# Editing a minibinder against EthD

The starting design is a 94-residue minibinder that rests a loop and two helices against the ethyl tert-butyl ether degradation protein EthD from Pseudomonadota. All structures and binding outcomes here are computed predictions, with no experimental measurements behind them.

Target sequence: MHCLTVLYPPPDDPARFKDYYVKIHVPLAKQLPGLGSCAYGFPAPLGPGDAPFCVFTALFDSAEAMGQALQSEIGAKVAADVPNYSPKGAQLMHYAVEG

Starting binder sequence: SDLENARSLFAFAPGAEIEVEDGLVRIRLRAPREDADLRVAFVEHVLRKAYGIDDVRVEVRREGDDVISTLVFRVADLRRAMAERERERRERRQ

In the binder's loop, A11 touches target P83 and shares a backbone hydrogen bond with target A90, F12 lies against target A79 and V82, and P14 meets target A90.

Along binder helix 2, the A41 backbone hydrogen-bonds to target Q71, and F42 covers target L70 and A79. Binder H45 bonds to the backbone of target Q71 and S72, resting against both and against A76. Binder V46, A50 and Y51 meet target A79, A76 and A80, respectively. From helix 3, R85 bonds to the backbone of target A80, while R89 lies near the similarly charged target R16.

Each round edits the incumbent, the best design so far, and is judged against it.

## Round 1: P14R

The loop edit P14R is predicted to strengthen binding greatly. Where proline only rests against target A90, arginine also reaches target P9 and G89, hydrogen-bonds to the K88 backbone, and pairs its own backbone with that of A90. Proline lacks an amide hydrogen, so the gain plausibly combines a new backbone donor with a longer side chain. P14R is carried forward.

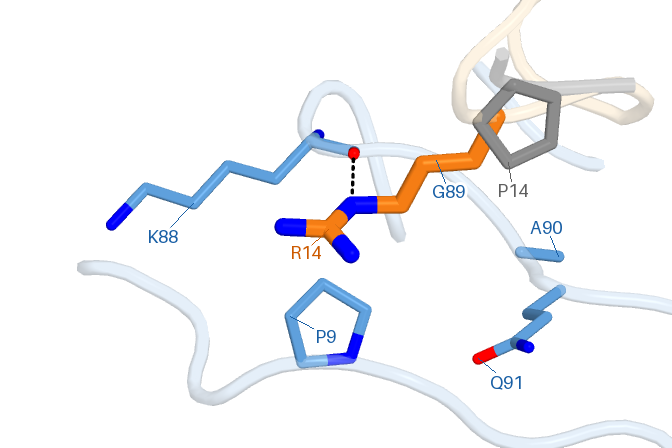
P14R beside target P9 and K88 to Q91, with the old side chain in gray, the new one in orange and target residues in blue. Throughout, dashed lines are the polar contacts of just the one model drawn; only those that persist from model to model count as bonds in the text.

## Round 2: A41R and A50P

Together, A41R and A50P in helix 2 have a strongly negative predicted effect. Binder R41 touches target Q71 but loses the backbone hydrogen bond to it, while P50 adds target A80 to the existing A76 contact. Proline may strain the helix, although neither edit is tested alone. Both are dropped.

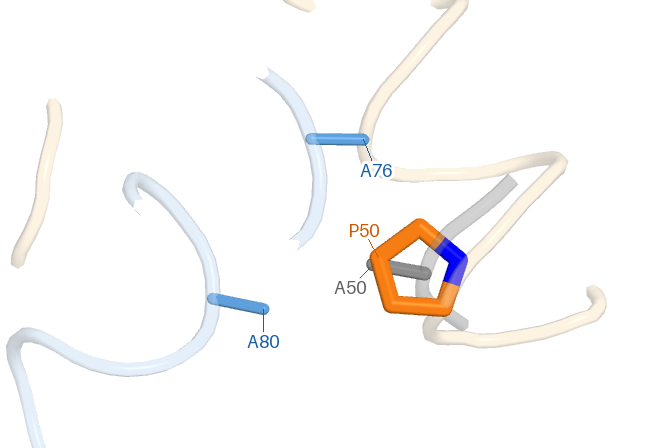
A50P with target A76 and A80.

## Round 3: A11V and F12A

The loop edits A11V and F12A are predicted to weaken binding greatly. Binder V11 leaves target P83 for contacts with A90 and L92. Removing the F12 ring gives up target A79 and V82, and binder R14 loses its backbone pairing with target A90. Lost hydrophobic cover and a displaced loop could both contribute, and the incumbent stands.

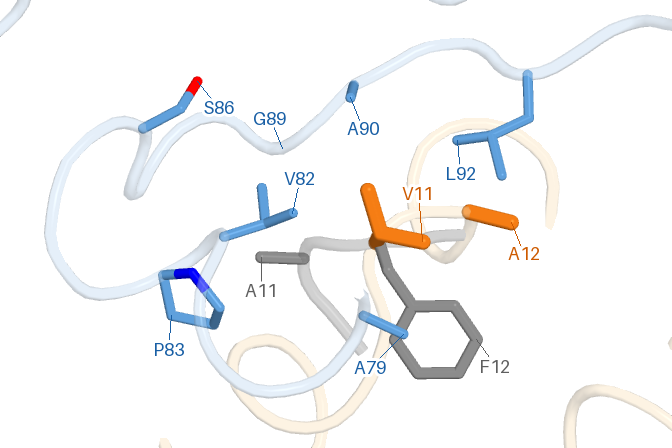
A11V and F12A near target A79, V82, P83, A90 and L92.

## Round 4: R14I and A50S

Pairing R14I in the loop with A50S in helix 2 has a negative predicted effect. Binder I14 keeps the backbone pairing with target A90 and gains Q91, but loses P9 and the bond to K88. Binder S50 replaces a nonpolar contact with target A76 by a hydrogen bond to its backbone. Isoleucine's inability to hydrogen-bond through its side chain may matter, as may serine's polarity. Neither is kept.

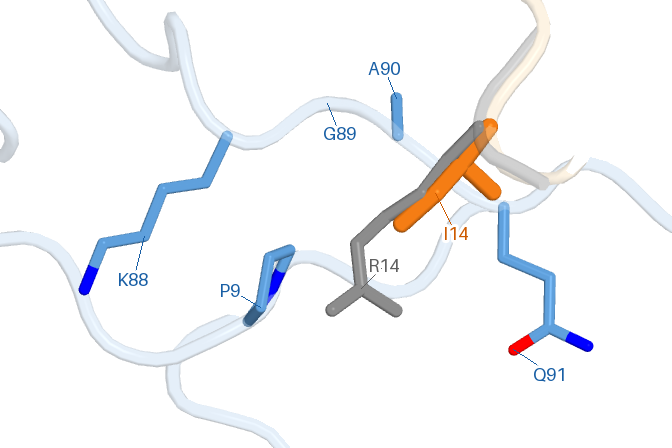
R14I alongside target P9 and K88 to Q91.

## Round 5: K49R

K49R in helix 2 leaves predicted binding about the same. Lysine only grazes target A76, whereas arginine forms a salt bridge with target E73; the bond from binder A41 to target Q71 disappears. Water competes well for exposed charges, which may explain why the bridge brings no clear benefit. The incumbent retains K49.

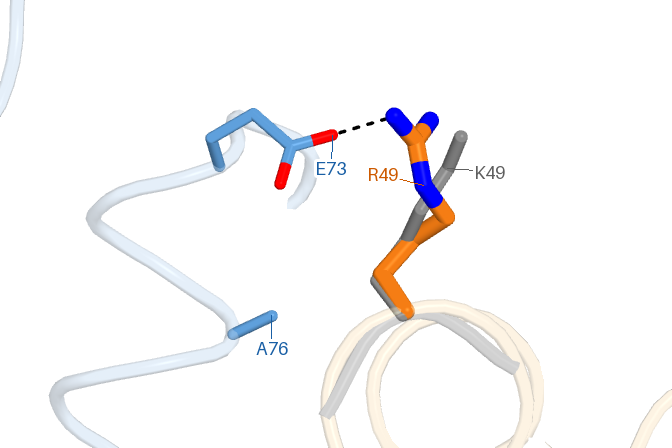
K49R with target E73 and A76.

## Round 6: R14E and D35L

R14E in the loop and D35L in helix 2 are together predicted to weaken binding severely. In the incumbent, R14 engages target P9 and K88 to A90, while D35 just brushes target H94. The edited binder cannot be placed reliably, so its contacts are unknown. Reversing the charge and removing arginine's donors is a plausible cause, but cannot be separated from D35L. Both are discarded.

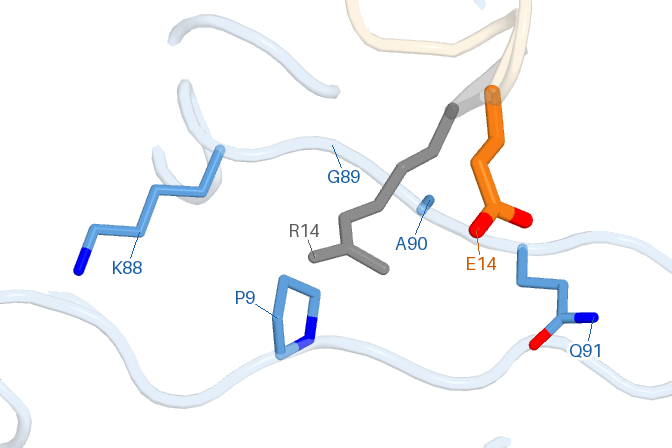
R14E with target P9 and K88 to Q91.

## Round 7: V67I

The predicted effect of V67I, in binder strand 4, is neutral. Neither residue makes lasting contact with the target, and one extra methylene away from the interface appears to be tolerated. The incumbent is unchanged.

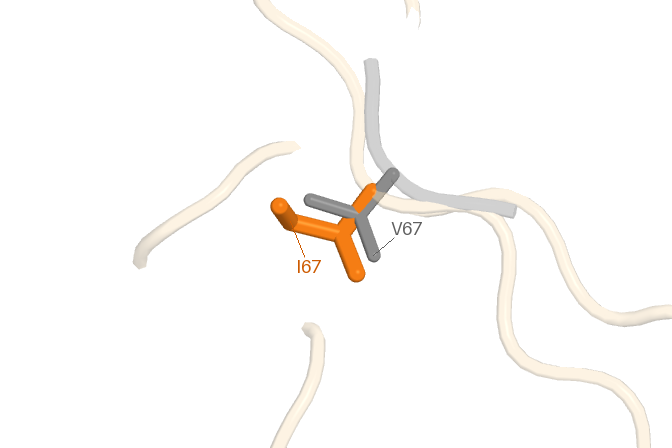
V67I, with no target residue close enough to be drawn.

## Round 8: A11Y and H45R

Combining A11Y in the loop with H45R in helix 2 has a strongly negative predicted effect. Tyrosine spreads across more of the target and bonds to its A79 backbone, but forfeits the backbone pairing with A90. Binder R14 also loses target P9 and K88, and R45 holds only target Q71, releasing S72 and A76. The wider contact seems not to repay these losses, and the pair is set aside.

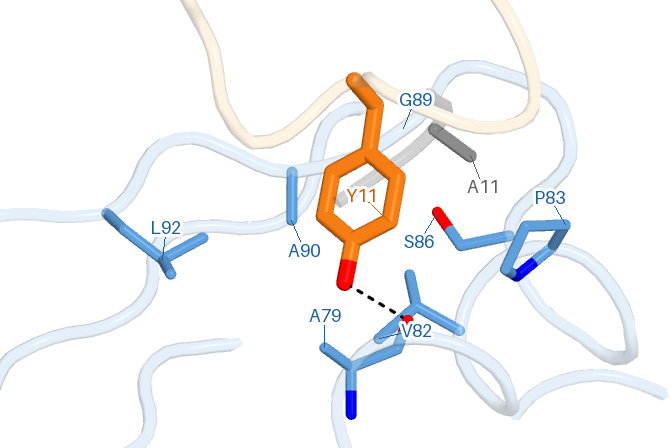
A11Y among target A79, V82, P83, G89 and A90.

## Round 9: V46Y

V46Y in helix 2 is predicted to weaken binding. Tyrosine keeps valine's contact with target A79 and adds A80, but binder F12 loses target V82, L38 loses target H94, and A41 loses its bond to target Q71. The ring may be too bulky for this close approach to the target helix. V46 stays.

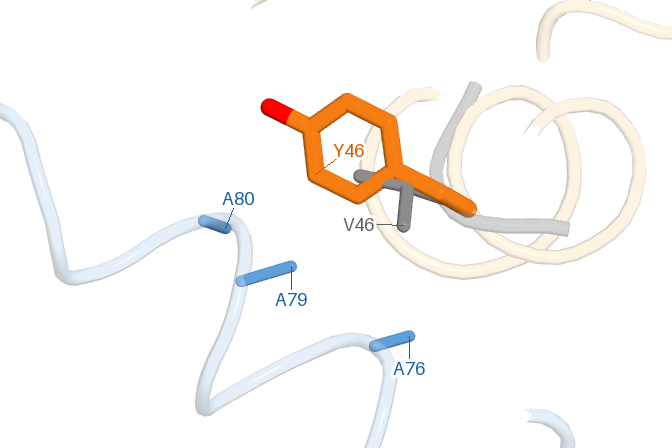
V46Y facing target A76, A79 and A80.

## Round 10: V46L and A50R

The helix 2 edits V46L and A50R are predicted to weaken binding greatly. The original small side chains meet target A79 and A76, but no dependable arrangement of the complex emerges for their replacements. Crowding is a reasonable guess, with no contacts to confirm it. Neither edit is retained.

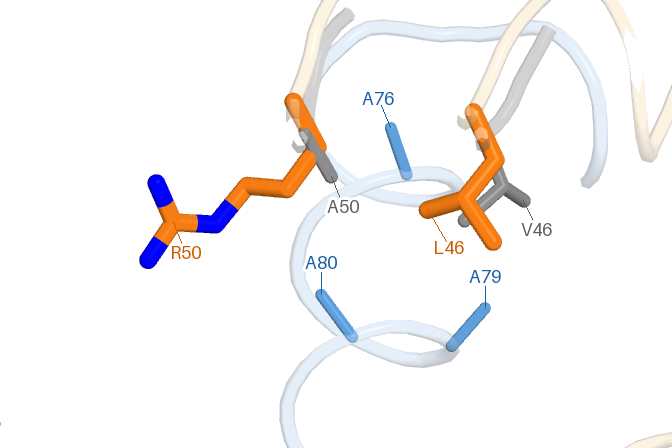
V46L and A50R with target A76, A79 and A80.

## Round 11: A11M

On its own, the loop edit A11M has a large negative predicted effect. Methionine preserves the contact with target P83 and the backbone bond with A90, but leaves V82 and extends toward P87, K88 and G89. Binder A41 loses its bond to target Q71. Consistent with the valine and tyrosine rounds, this suggests a space suited to little more than a methyl group. A11 remains.

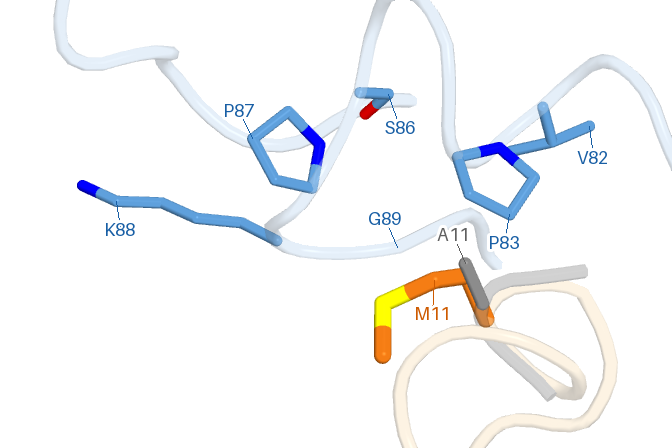
A11M near target V82, P83 and S86 to G89.

## Round 12: R14G and H45F

R14G in the loop and H45F in helix 2 are jointly predicted to weaken binding sharply. Binder G14 retains only the backbone pairing with target A90. Binder F45 lies against target Q71, S72 and A76 but cannot make histidine's hydrogen bonds. Each edit removes side-chain bonding to the target backbone, so either could be responsible. Both are dropped.

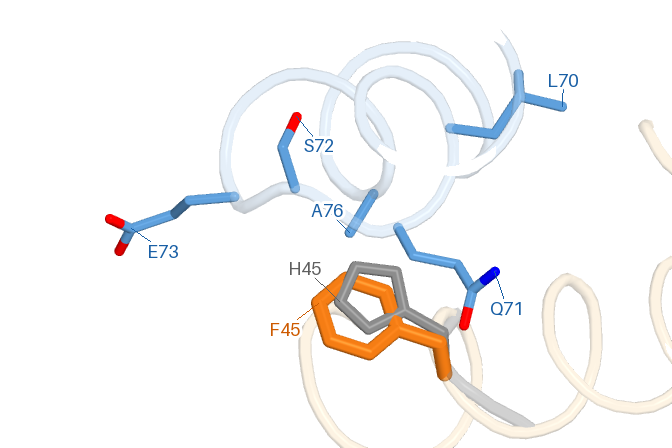
H45F beside target L70 to E73 and A76.

## Round 13: A50G

The predicted effect of A50G in helix 2 is negative. Alanine sits against target A76, whereas glycine merely skims A76 and A80. New contacts from binder V46 to target A80, and from binder R85 to target P83 and N84, do not compensate. The methyl group probably both fills space and stabilizes the helix, and A50 is kept.

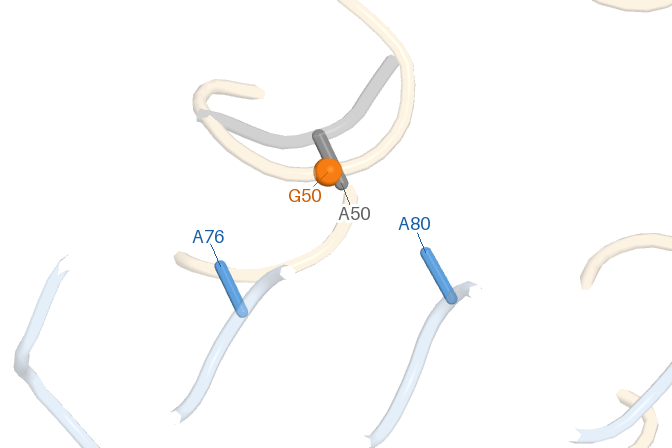
A50G opposite target A76 and A80.

## Round 14: R85H

R85H in helix 3 is predicted to weaken binding. Both residues hydrogen-bond to the backbone of target A80, so the contacts do not explain the difference, though arginine's reach or charge may contribute. The incumbent keeps R85.

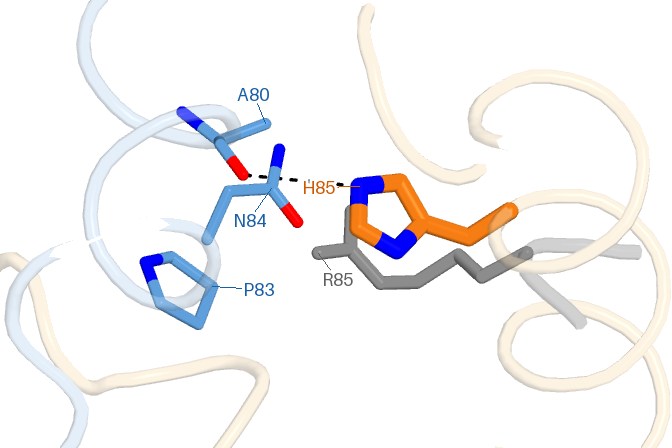
R85H with target A80, P83 and N84.

## Round 15: F42Y

F42Y in helix 2 makes no appreciable difference to predicted binding. Either ring covers target L70, A79 and L92, suggesting that the shared aromatic surface is what counts. The links from binder L38 to target H94 and from binder A41 to target Q71 vanish without evident cost. The edit is not adopted.

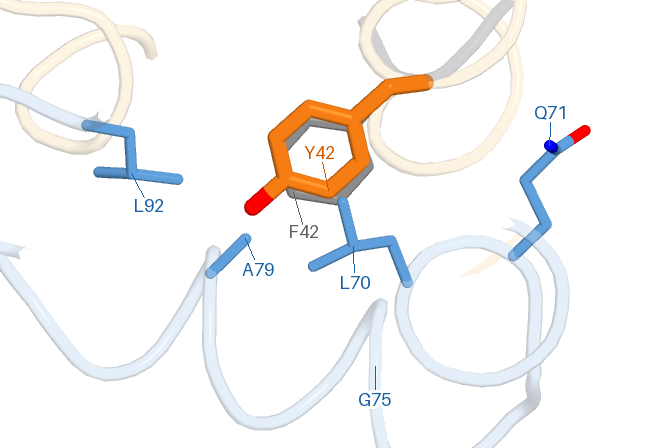
F42Y among target L70, Q71, G75, A79 and L92.

## Round 16: D35N

With D35N in helix 2, predicted binding is essentially unchanged. Asparagine turns a glancing contact with target H94 into a hydrogen bond, while binder A41 loses its bond to target Q71. These changes may offset each other, or both may be minor. D35 stays.

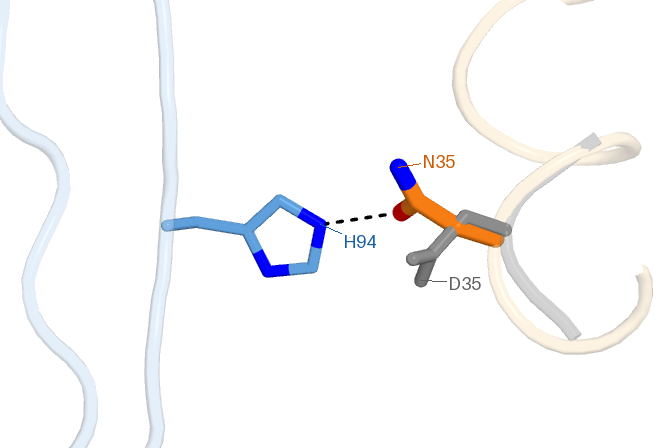
D35N next to target H94.

## Round 17: H45N and V60P

H45N in helix 2 and V60P in strand 3 are together predicted to strengthen binding. Asparagine gives up target A76 but keeps the bonds to the Q71 and S72 backbone and adds another to that of L70. Binder K49 now bonds to the target Q71 backbone, A41 touches that residue without its former bond, and L38 leaves target H94.

A compact amide may fit this stretch of backbone better than histidine, arginine or phenylalanine. Binder position 60 has no persistent target contact before or after, but proline could act through the fold, so the gain belongs to the pair. Both edits are carried forward.

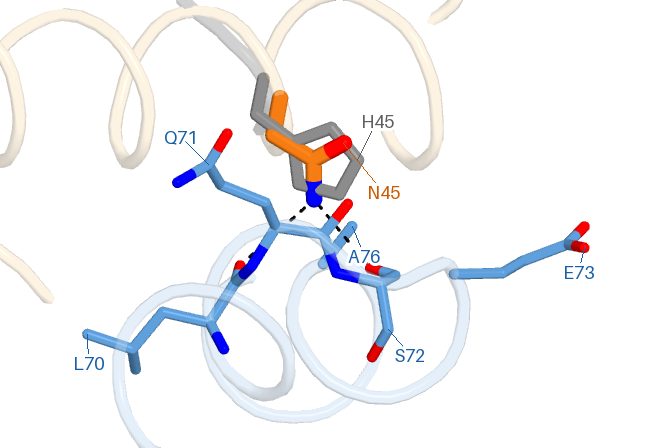
H45N beside target L70 to E73 and A76.

## The resulting design

The best design overall carries P14R, H45N and V60P. It is predicted to bind far more strongly than the starting design, and its interface is modelled with confidence.

Final binder sequence: SDLENARSLFAFARGAEIEVEDGLVRIRLRAPREDADLRVAFVENVLRKAYGIDDVRVEPRREGDDVISTLVFRVADLRRAMAERERERRERRQ

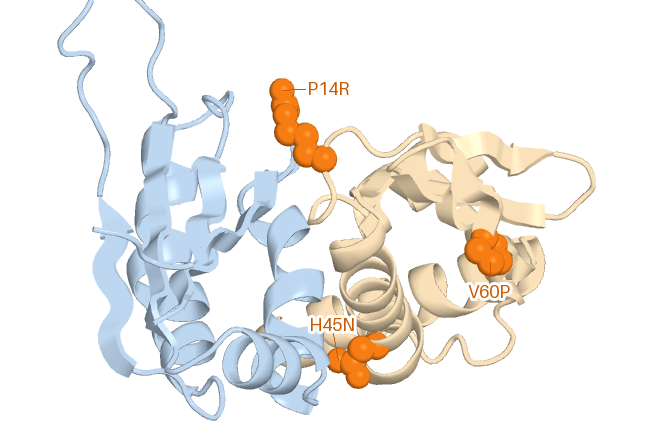
The whole final complex, with the target in pale blue, the binder in pale orange and the side chains changed by P14R, H45N and V60P as orange spheres.

## What EthD wants from a binder

The predictions favor a close nonpolar fit bordered by hydrogen bonds to the target's backbone. In the binder loop, positions 11 and 14 pair with target A90, and arginine at 14, which also reaches target P9 and K88, gives the clearest gain. Binder position 45 appears to suit a compact hydrogen-bonding side chain facing target L70 to S72, although asparagine is tested only alongside V60P. At binder position 85, arginine is preferred to histidine.

Between these polar contacts, the favored binder keeps aromatic rings at 12 and 42 around target A79, with phenylalanine or tyrosine serving at 42. It also keeps small nonpolar side chains where the proteins approach closely: alanine at 11 and 50, and valine at 46.

The predictions argue against bulk at binder positions 11 and 46 and against glycine at 50. Less directly, since the evidence comes from paired edits, they discourage removing the ring at 12, replacing R14, and placing arginine or phenylalanine at 45 or proline, serine or arginine at 50. Added polar contacts with target E73 or H94 bring no clear predicted gain.